A surface made largely of loops, crowded with acidic side chains and interspersed with arginines and a few aromatic rings, poses an awkward chemical problem. A binder must displace water from charged groups of both signs and replace it with suitable partners. Such a site, on a DUF371 domain-containing protein, was the target of a 92-residue helical minibinder. All structures and binding outcomes described here came from computational prediction, and none was measured.

Target sequence: MDDAHTETVRARGHENVRGEHESTFEVTSDDWLTPAGDCILAVDADRTPADFSAEFVAACRDRNTTITARLEVAPVGSNGEAEPLVETITGRGDPELTFESDRSLVGRTSDYVDDRTVLVEADSAAVDVDRELVAALAEGADVTLTLTVE

Starting binder sequence: GKKTVFEQAQEYKKIVKKIIKKIKKGKINLIKAWKILLPIIIWLLKNGIINLKNFKKLLNKIKKAIKKGDKKELKKKLIELAFILSEKLNGR

The predicted pose of the binder on its target:
């Protein structure tokens, strides 16, 4: 779907995904990760905030909008046989969002904004993501992140 | 001896995590917690890891809470600050 209020990022897990950070989650275009990066859920992202359409970005720059991050993970070796694992994290937009990062995107449970931030006041962080989904990411599973602004 | 920025960040991250735990359990004076976090903020600024512009709003809320003696707001904002710092102190 090429809806101007939706952006899709394809990425993959990594053996060092821990998903333990208490206030953020992150998806990065980097192809490497150590256990110290405990907010990072996925690497090798094919798109970053700097790649998002101007219309999507403009819609997100409003404190009254809802931004939903949907993570859909295909377990390794499932080949469509198993149901995908899905996690949804919901936050809001903010006039301060820049979408200038070409390296990563971050969702935050706080209202803090930097160039990587794509949503604020999120209802959950990396630590809150289903551990089965995190385990699948730690096995290197493919993940699709869909950001929707309403 | 040489200590990389990454190694120093990991040491500071351990401190920040301990501070979060103590604040949540009520085991530390909030002004003391603030004073422990300040040098870490300065270190992050000096190493170009954070920009003061991005922290202005939060820091102003902390200073106001201290001035008013508003312990509830100060606790809330220090926890928010500490979580942000723990993410900024992440390696990859």
């Amino acid at each position: 779907m090429d809806d101007a209020h939706t952006e899709t990022v394809r990425a993959r897990g990594h053996e060092n995904v821990r998903g333990e950070h208490e206030s953020t989650f992150e998806v990065t275009s980097d192809d490497w990760l150590t256990p110290a990066g405990d907010c990072i859920l996925a690497v090798d992202a094919d798109r970053t905030p700097a790649d998002f359409s101007a219309e999507f970005v403009a819609a997100c720059r409003d404190r009254n909008t809802t931004i939903t991050a949907r993570l859909e993970v295909a377990p390794v070796g499932s080949n469509g046989e198993a149901e995908p694992l899905v996690e949804t994290i919901t936050g809001r937009g903010d006039p301060e969002l820049t979408f200038e990062s070409d390296r990563s995107l971050v969702g935050r449970t706080s209202d803090y904004v930097d160039d990587r931030t794509v949503l604020v006041e999120a209802d959950s962080a990396a630590v809150d993501v289903d551990r089965e989904l995190v385990a699948a990411l730690a096995e290197g599973a493919d993940v699709t992140l869909t950001l929707t602004v309403e | 001896g040489k200590k990389t920025v990454f190694e120093q960040a990991q040491e500071y991250k351990k401190i920040v995590k301990k501070i979060i735990k103590k604040i949540k359990k009520g085991k530390i004076n909030l002004i003391k917690a603030w004073k422990i976090l300040l040098p870490i903020i300065i270190w992050l600024l000096k190493n170009g890891i954070i920009n003061l512009k991005n922290f202005k709003k939060l820091l102003n809320k902390i200073k106001k809470a201290i001035k008013k003696g508003d312990k509830k707001e100060l606790k809330k904002k220090l926890i928010e600050l500490a979580f942000i710092l723990s993410e900024k102190l992440n390696g990859r």

A script chose the substitutions, and each round was compared with the incumbent, the best design up to that point. Substituted positions always belong to the binder.

In round 1, N90T was predicted to be tolerated, with no real change in binding. N90, in helix 4, had rested against target G37 and hydrogen-bonded to target D38. Threonine kept only the G37 contact, suggesting that the hydrogen bond contributed little. The starting design remained the incumbent.

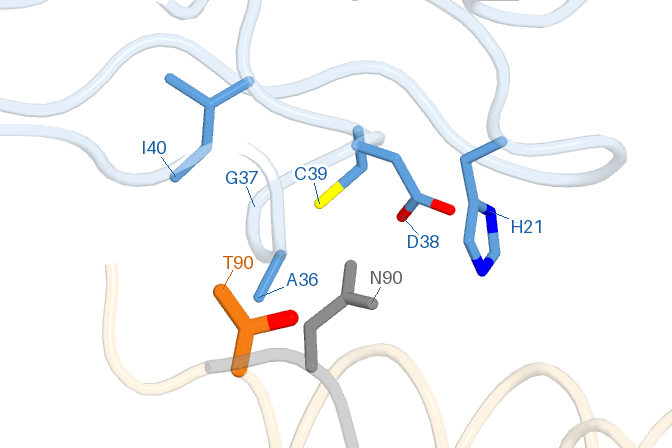
N90T beside target H21 and A36 to I40, with the old side chain in gray, the new one in orange and target residues in blue. Throughout, dashed lines are the polar contacts of just the one model drawn; a bond that most other predictions lack is treated as absent in the text.

Round 2 combined F55N/F83I and produced a poorer predicted binder, which was discarded. F55 in helix 3 had lain against target Y112, and F83 in helix 4 against target E22 and S23. The variant could not be placed reliably on the target, and this round alone could not assign the loss to either substitution.

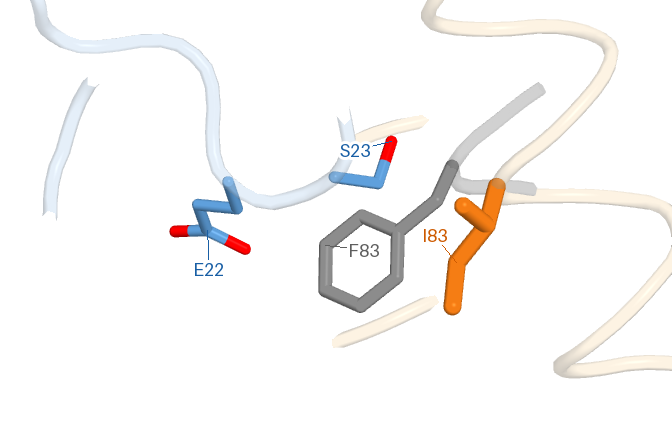
F83I with target E22 and S23.

F6E, in round 3, was expected neither to help nor to hurt and was not retained. The helix 1 phenylalanine had touched target A36, whereas glutamate found no lasting partner. Binder E80 meanwhile came into contact with target S110. The small nonpolar contact at A36 appeared dispensable.

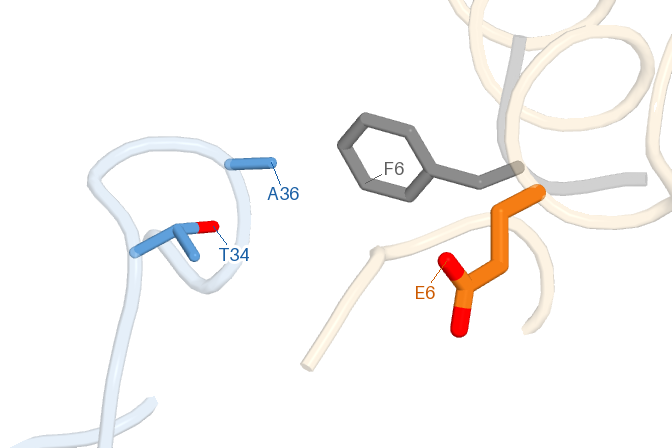
F6E with target T34 and A36.

Round 4 tested F55N alone, which was predicted to be tolerated and left the incumbent in place. Asparagine still lay against target Y112 and added a hydrogen bond to it, perhaps compensating for the lost ring. This pointed to F83I, alone or in combination with F55N, as the source of the loss in round 2.

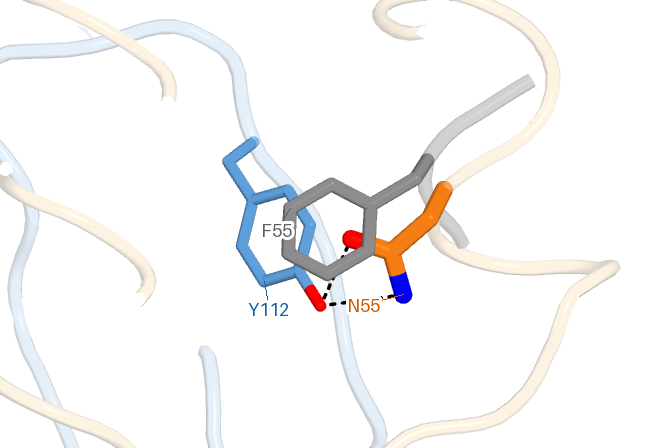
F55N with target Y112.

The S86Y/R92K pair of round 5 was predicted to destabilize the complex and was dropped. S86 in helix 4 had hydrogen-bonded to target H21. R92, the binder's C-terminal residue, had formed salt bridges with target E26 and D30, nestled against W32, I40 and R103, and hydrogen-bonded through its backbone to T34. No dependable model of the variant complex emerged. Lysine lacks arginine's flat, multiply hydrogen-bonding head, and tyrosine is far bulkier than serine, so either change could have been responsible.

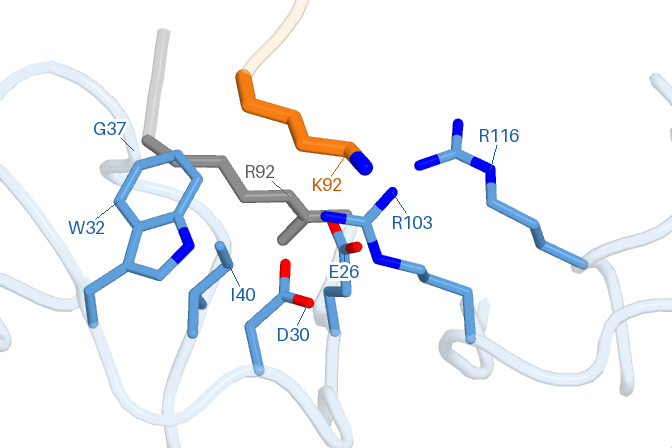
R92K with target E26, D30, W32, I40, R103 and R116.

In round 6, F55A/E87D was expected to hurt, and it was set aside. E87 in helix 4 had formed salt bridges with target R108 and R116, lain against H21 and T24, and hydrogen-bonded to H21 through its backbone. The variant's position was uncertain. The shorter aspartate may have struggled to reach the arginines, but alanine also removed the ring that had met target Y112.

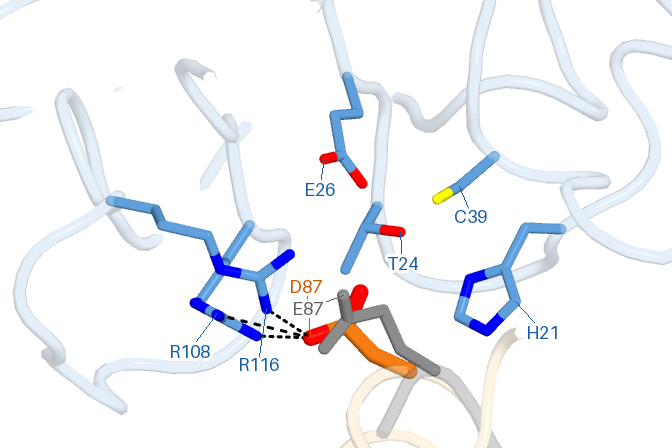
E87D with target H21, T24, E26, R108 and R116.

Predicted binding was essentially unchanged by K88L in round 7, so the incumbent stood. The helix 4 lysine had paired with target D114 while lying close to the positive charges of R108 and R116. Leucine gave up both the attraction and the repulsion, which may have cancelled, and preserved the contact with target Y112.

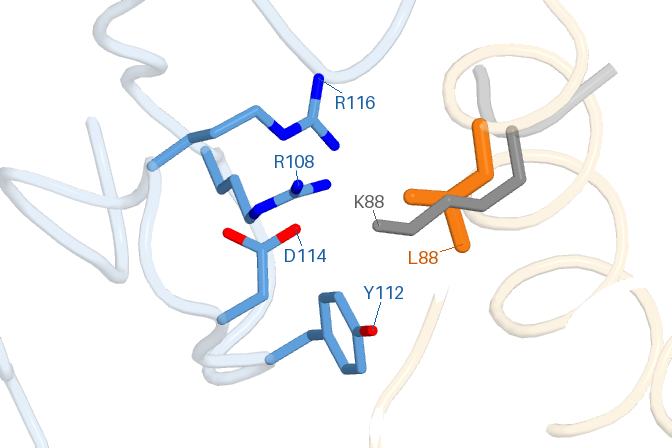
K88L with target R108, Y112, D114 and R116.

Round 8 introduced I84T, which was predicted to be tolerated but was not carried forward. Threonine lay against target Y112 in helix 4's original manner, much as isoleucine had. A smaller, more polar side chain with the same branching apparently sufficed there.

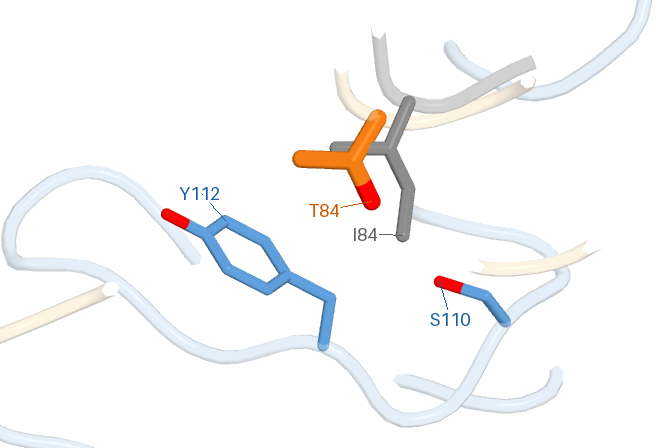
I84T with target S110 and Y112.

E87V, in round 9, was predicted to be damaging and was rejected. The complex could no longer be modelled with confidence. Valine cannot form salt bridges with target R108 and R116, and it is less favorable in a helix. As a single substitution, it tied the loss directly to position 87.

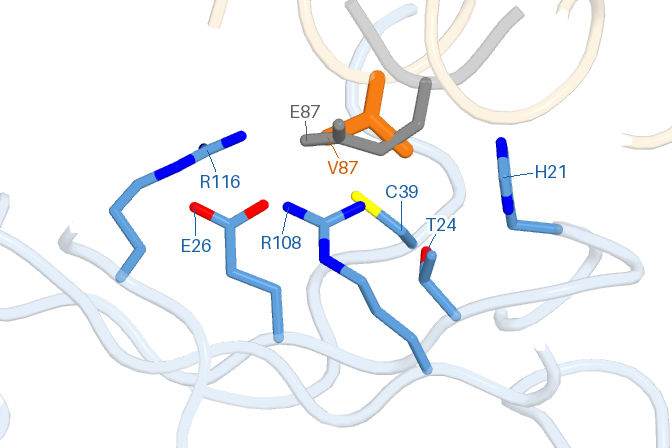
E87V with target H21, T24, E26, R108 and R116.

Round 10 paired K24R/R92I, giving a poorer predicted binder that was not kept. K24 in helix 1 had formed a salt bridge with target E22, which arginine could in principle preserve. Isoleucine at 92 offered no charge to target E26 and D30 and seemed the likelier cause, although the substitutions were not separated and no reliable binding mode was obtained.

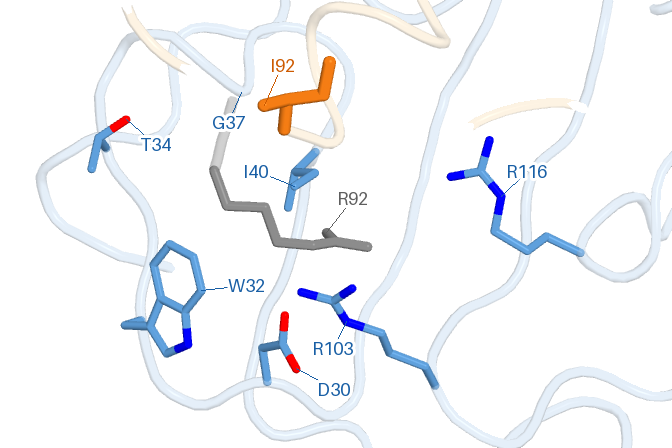
R92I, laid onto the earlier design's pose, with target D30, W32, T34, I40, R103 and R116.

In round 11, N54V/R92L was predicted to destabilize the complex severely and was discarded. N54 in helix 3 had touched target Y112 and D114 and hydrogen-bonded to the backbone of V113. Both replacements put hydrocarbon where polar groups had found partners, and the variant's placement was unresolved. All three variants lacking R92 had fared worse, though each also carried another substitution.

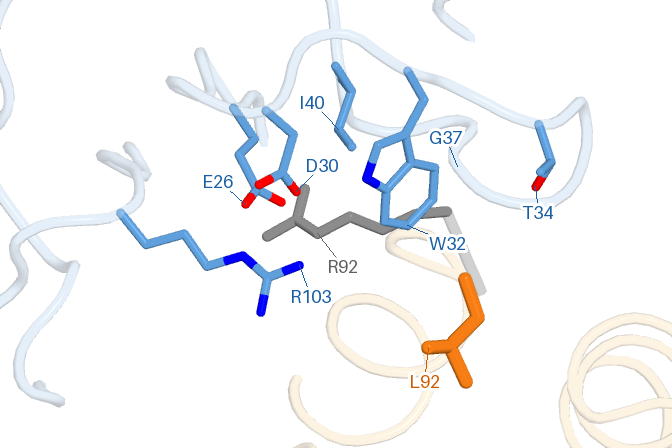
R92L with target E26, D30, W32, T34, I40 and R103.

K24L, in round 12, was predicted to be neutral, and the incumbent was unchanged. Leucine lost the salt bridge with target E22 and made no persistent contact in its place. That ion pair thus appeared to matter little, which strengthened the suspicion that R92I had caused the loss in round 10.

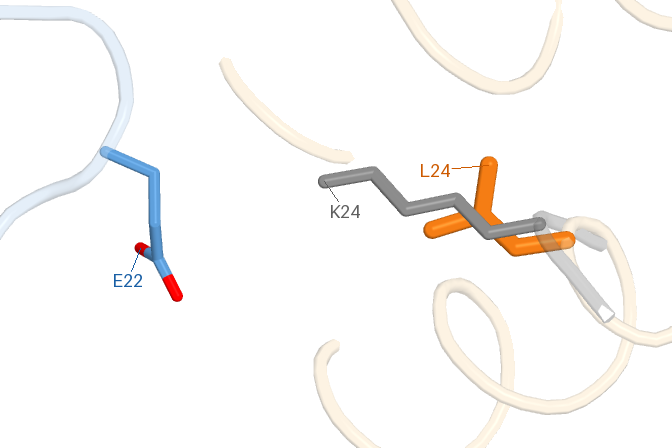
K24L with target E22.

Round 13 brought I84Q/E87R, a far poorer predicted binder, which was rejected. The model gave no trustworthy arrangement of the two proteins. Arginine at 87 would face target R108 and R116 with the same charge, plausibly turning attraction into repulsion. Glutamine at 84 may also have disturbed the contact with target Y112.

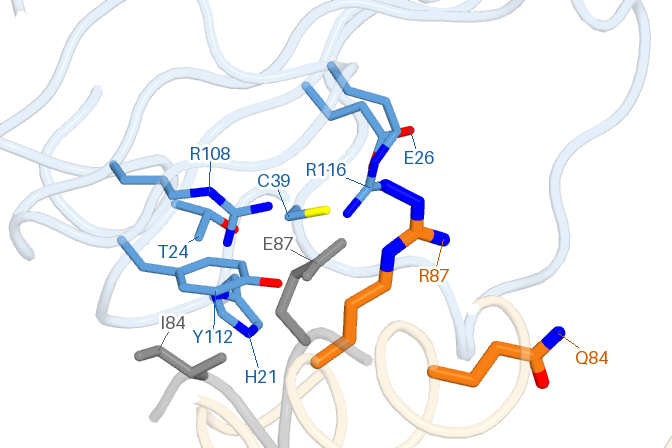
I84Q/E87R with target H21, T24, E26, R108, Y112 and R116.

E73K/F83Q, in round 14, was predicted to stabilize the complex greatly and became the incumbent. Where phenylalanine had simply lain against target E22 and S23, glutamine hydrogen-bonded to E22, kept the S23 contact and bonded to H21 through its backbone. Binder R92 lost its backbone hydrogen bonds to target T34 in this model. A polar amide probably suited the loop better than phenylalanine or isoleucine. Position 73, also in helix 4, made no steady target contact before or after, but its charge reversal could have helped near an acidic target, so the gain belonged to the pair.

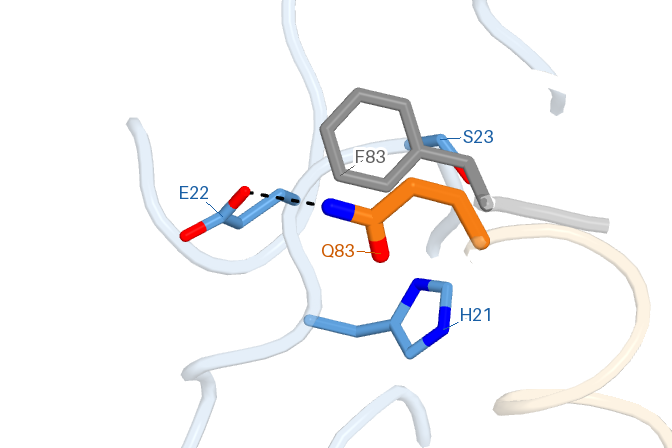
F83Q with target H21, E22 and S23.

Added to that design in round 15, K13R was predicted to be advantageous and was carried forward. The helix 1 arginine preserved lysine's salt bridge with target D38 and its hydrogen bond to the backbone of A36, and it also pressed against A36. Its broader head group may have fitted this loop more closely.

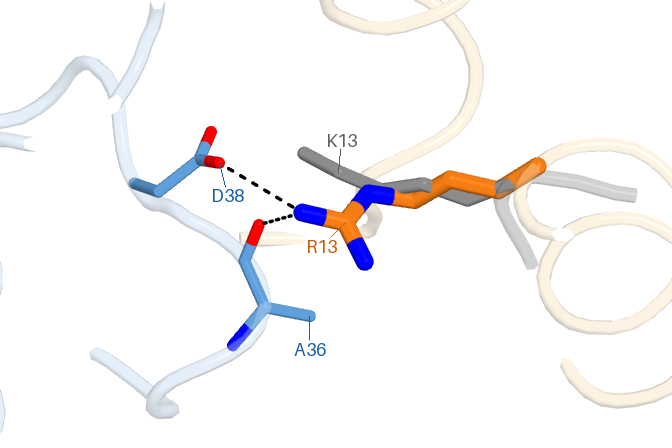
K13R with target A36 and D38.

In round 16, N51K yielded a better predicted binder and the next incumbent. Asparagine, in a binder loop, had made no sustained contact with the target. The longer, positively charged lysine formed a salt bridge with target D115, a likely source of the gain.

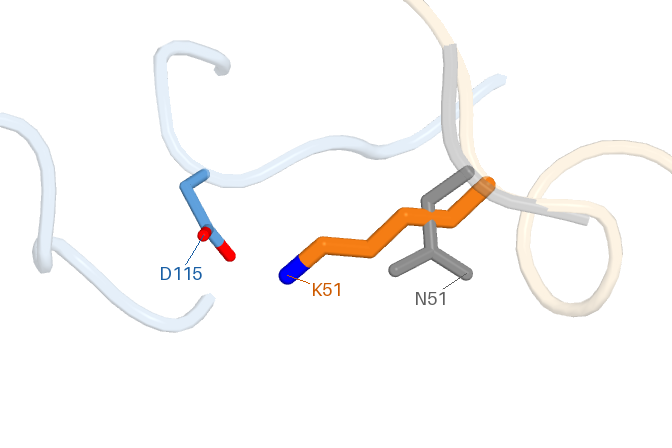
N51K with target D115.

Round 17 applied E87S, which was expected to hurt greatly and was not adopted. Serine still touched target H21 but lost the salt bridges with R108 and R116. Binder K88 also lost contact with target Y112, and the backbone bonds between binder R92 and target T34, which had returned in the incumbent, disappeared. Relief from the nearby negative charge of target E26 evidently did not compensate.

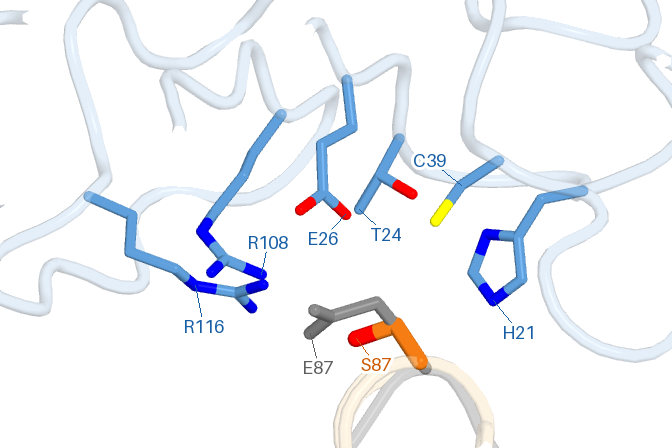
E87S with target H21, T24, E26, R108 and R116.

The best design overall was the round 16 incumbent, carrying K13R/N51K/E73K/F83Q. It was a far better predicted binder than the starting design, and its interface was modelled with confidence.

Final binder sequence: GKKTVFEQAQEYRKIVKKIIKKIKKGKINLIKAWKILLPIIIWLLKNGIIKLKNFKKLLNKIKKAIKKGDKKKLKKKLIELAQILSEKLNGR

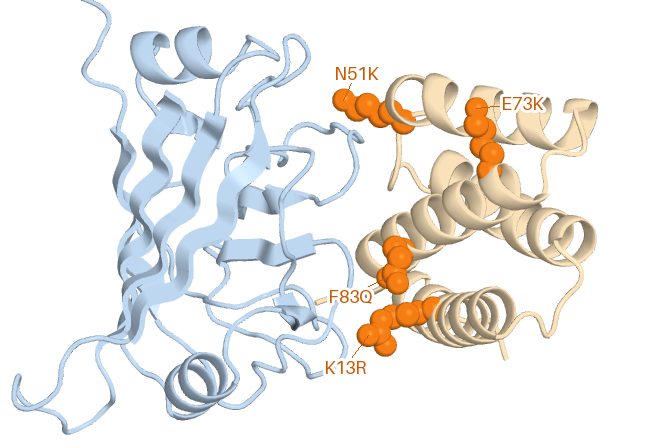
The whole final complex, with the target in pale blue, the binder in pale orange and the side chains that differ from the start as orange spheres.

The predictions favored a binder that matched the target's charges locally. The clearest requirement was glutamate at binder position 87, facing target R108 and R116, since every variant that shortened, neutralized or reversed it fared worse. Arginine at 92, spanning target E26 and D30 beside W32, also appeared important, although it was never tested alone. The target's acidic loops favored arginine at binder position 13 for D38, lysine at 51 for D115, and glutamine at 83 for E22, the last tested only together with K73.

Around target Y112, binder positions 55, 84 and 88 each accepted a substitution that preserved contact with the ring. The original contacts of binder positions 6 and 24, and the hydrogen bond from 90, appeared expendable. The predictions argued most firmly against removing the carboxylate at 87 and, more tentatively, against replacing R92 or placing hydrophobic side chains at binder positions 54, 83 and 86, where polar groups had hydrogen-bonded to the target.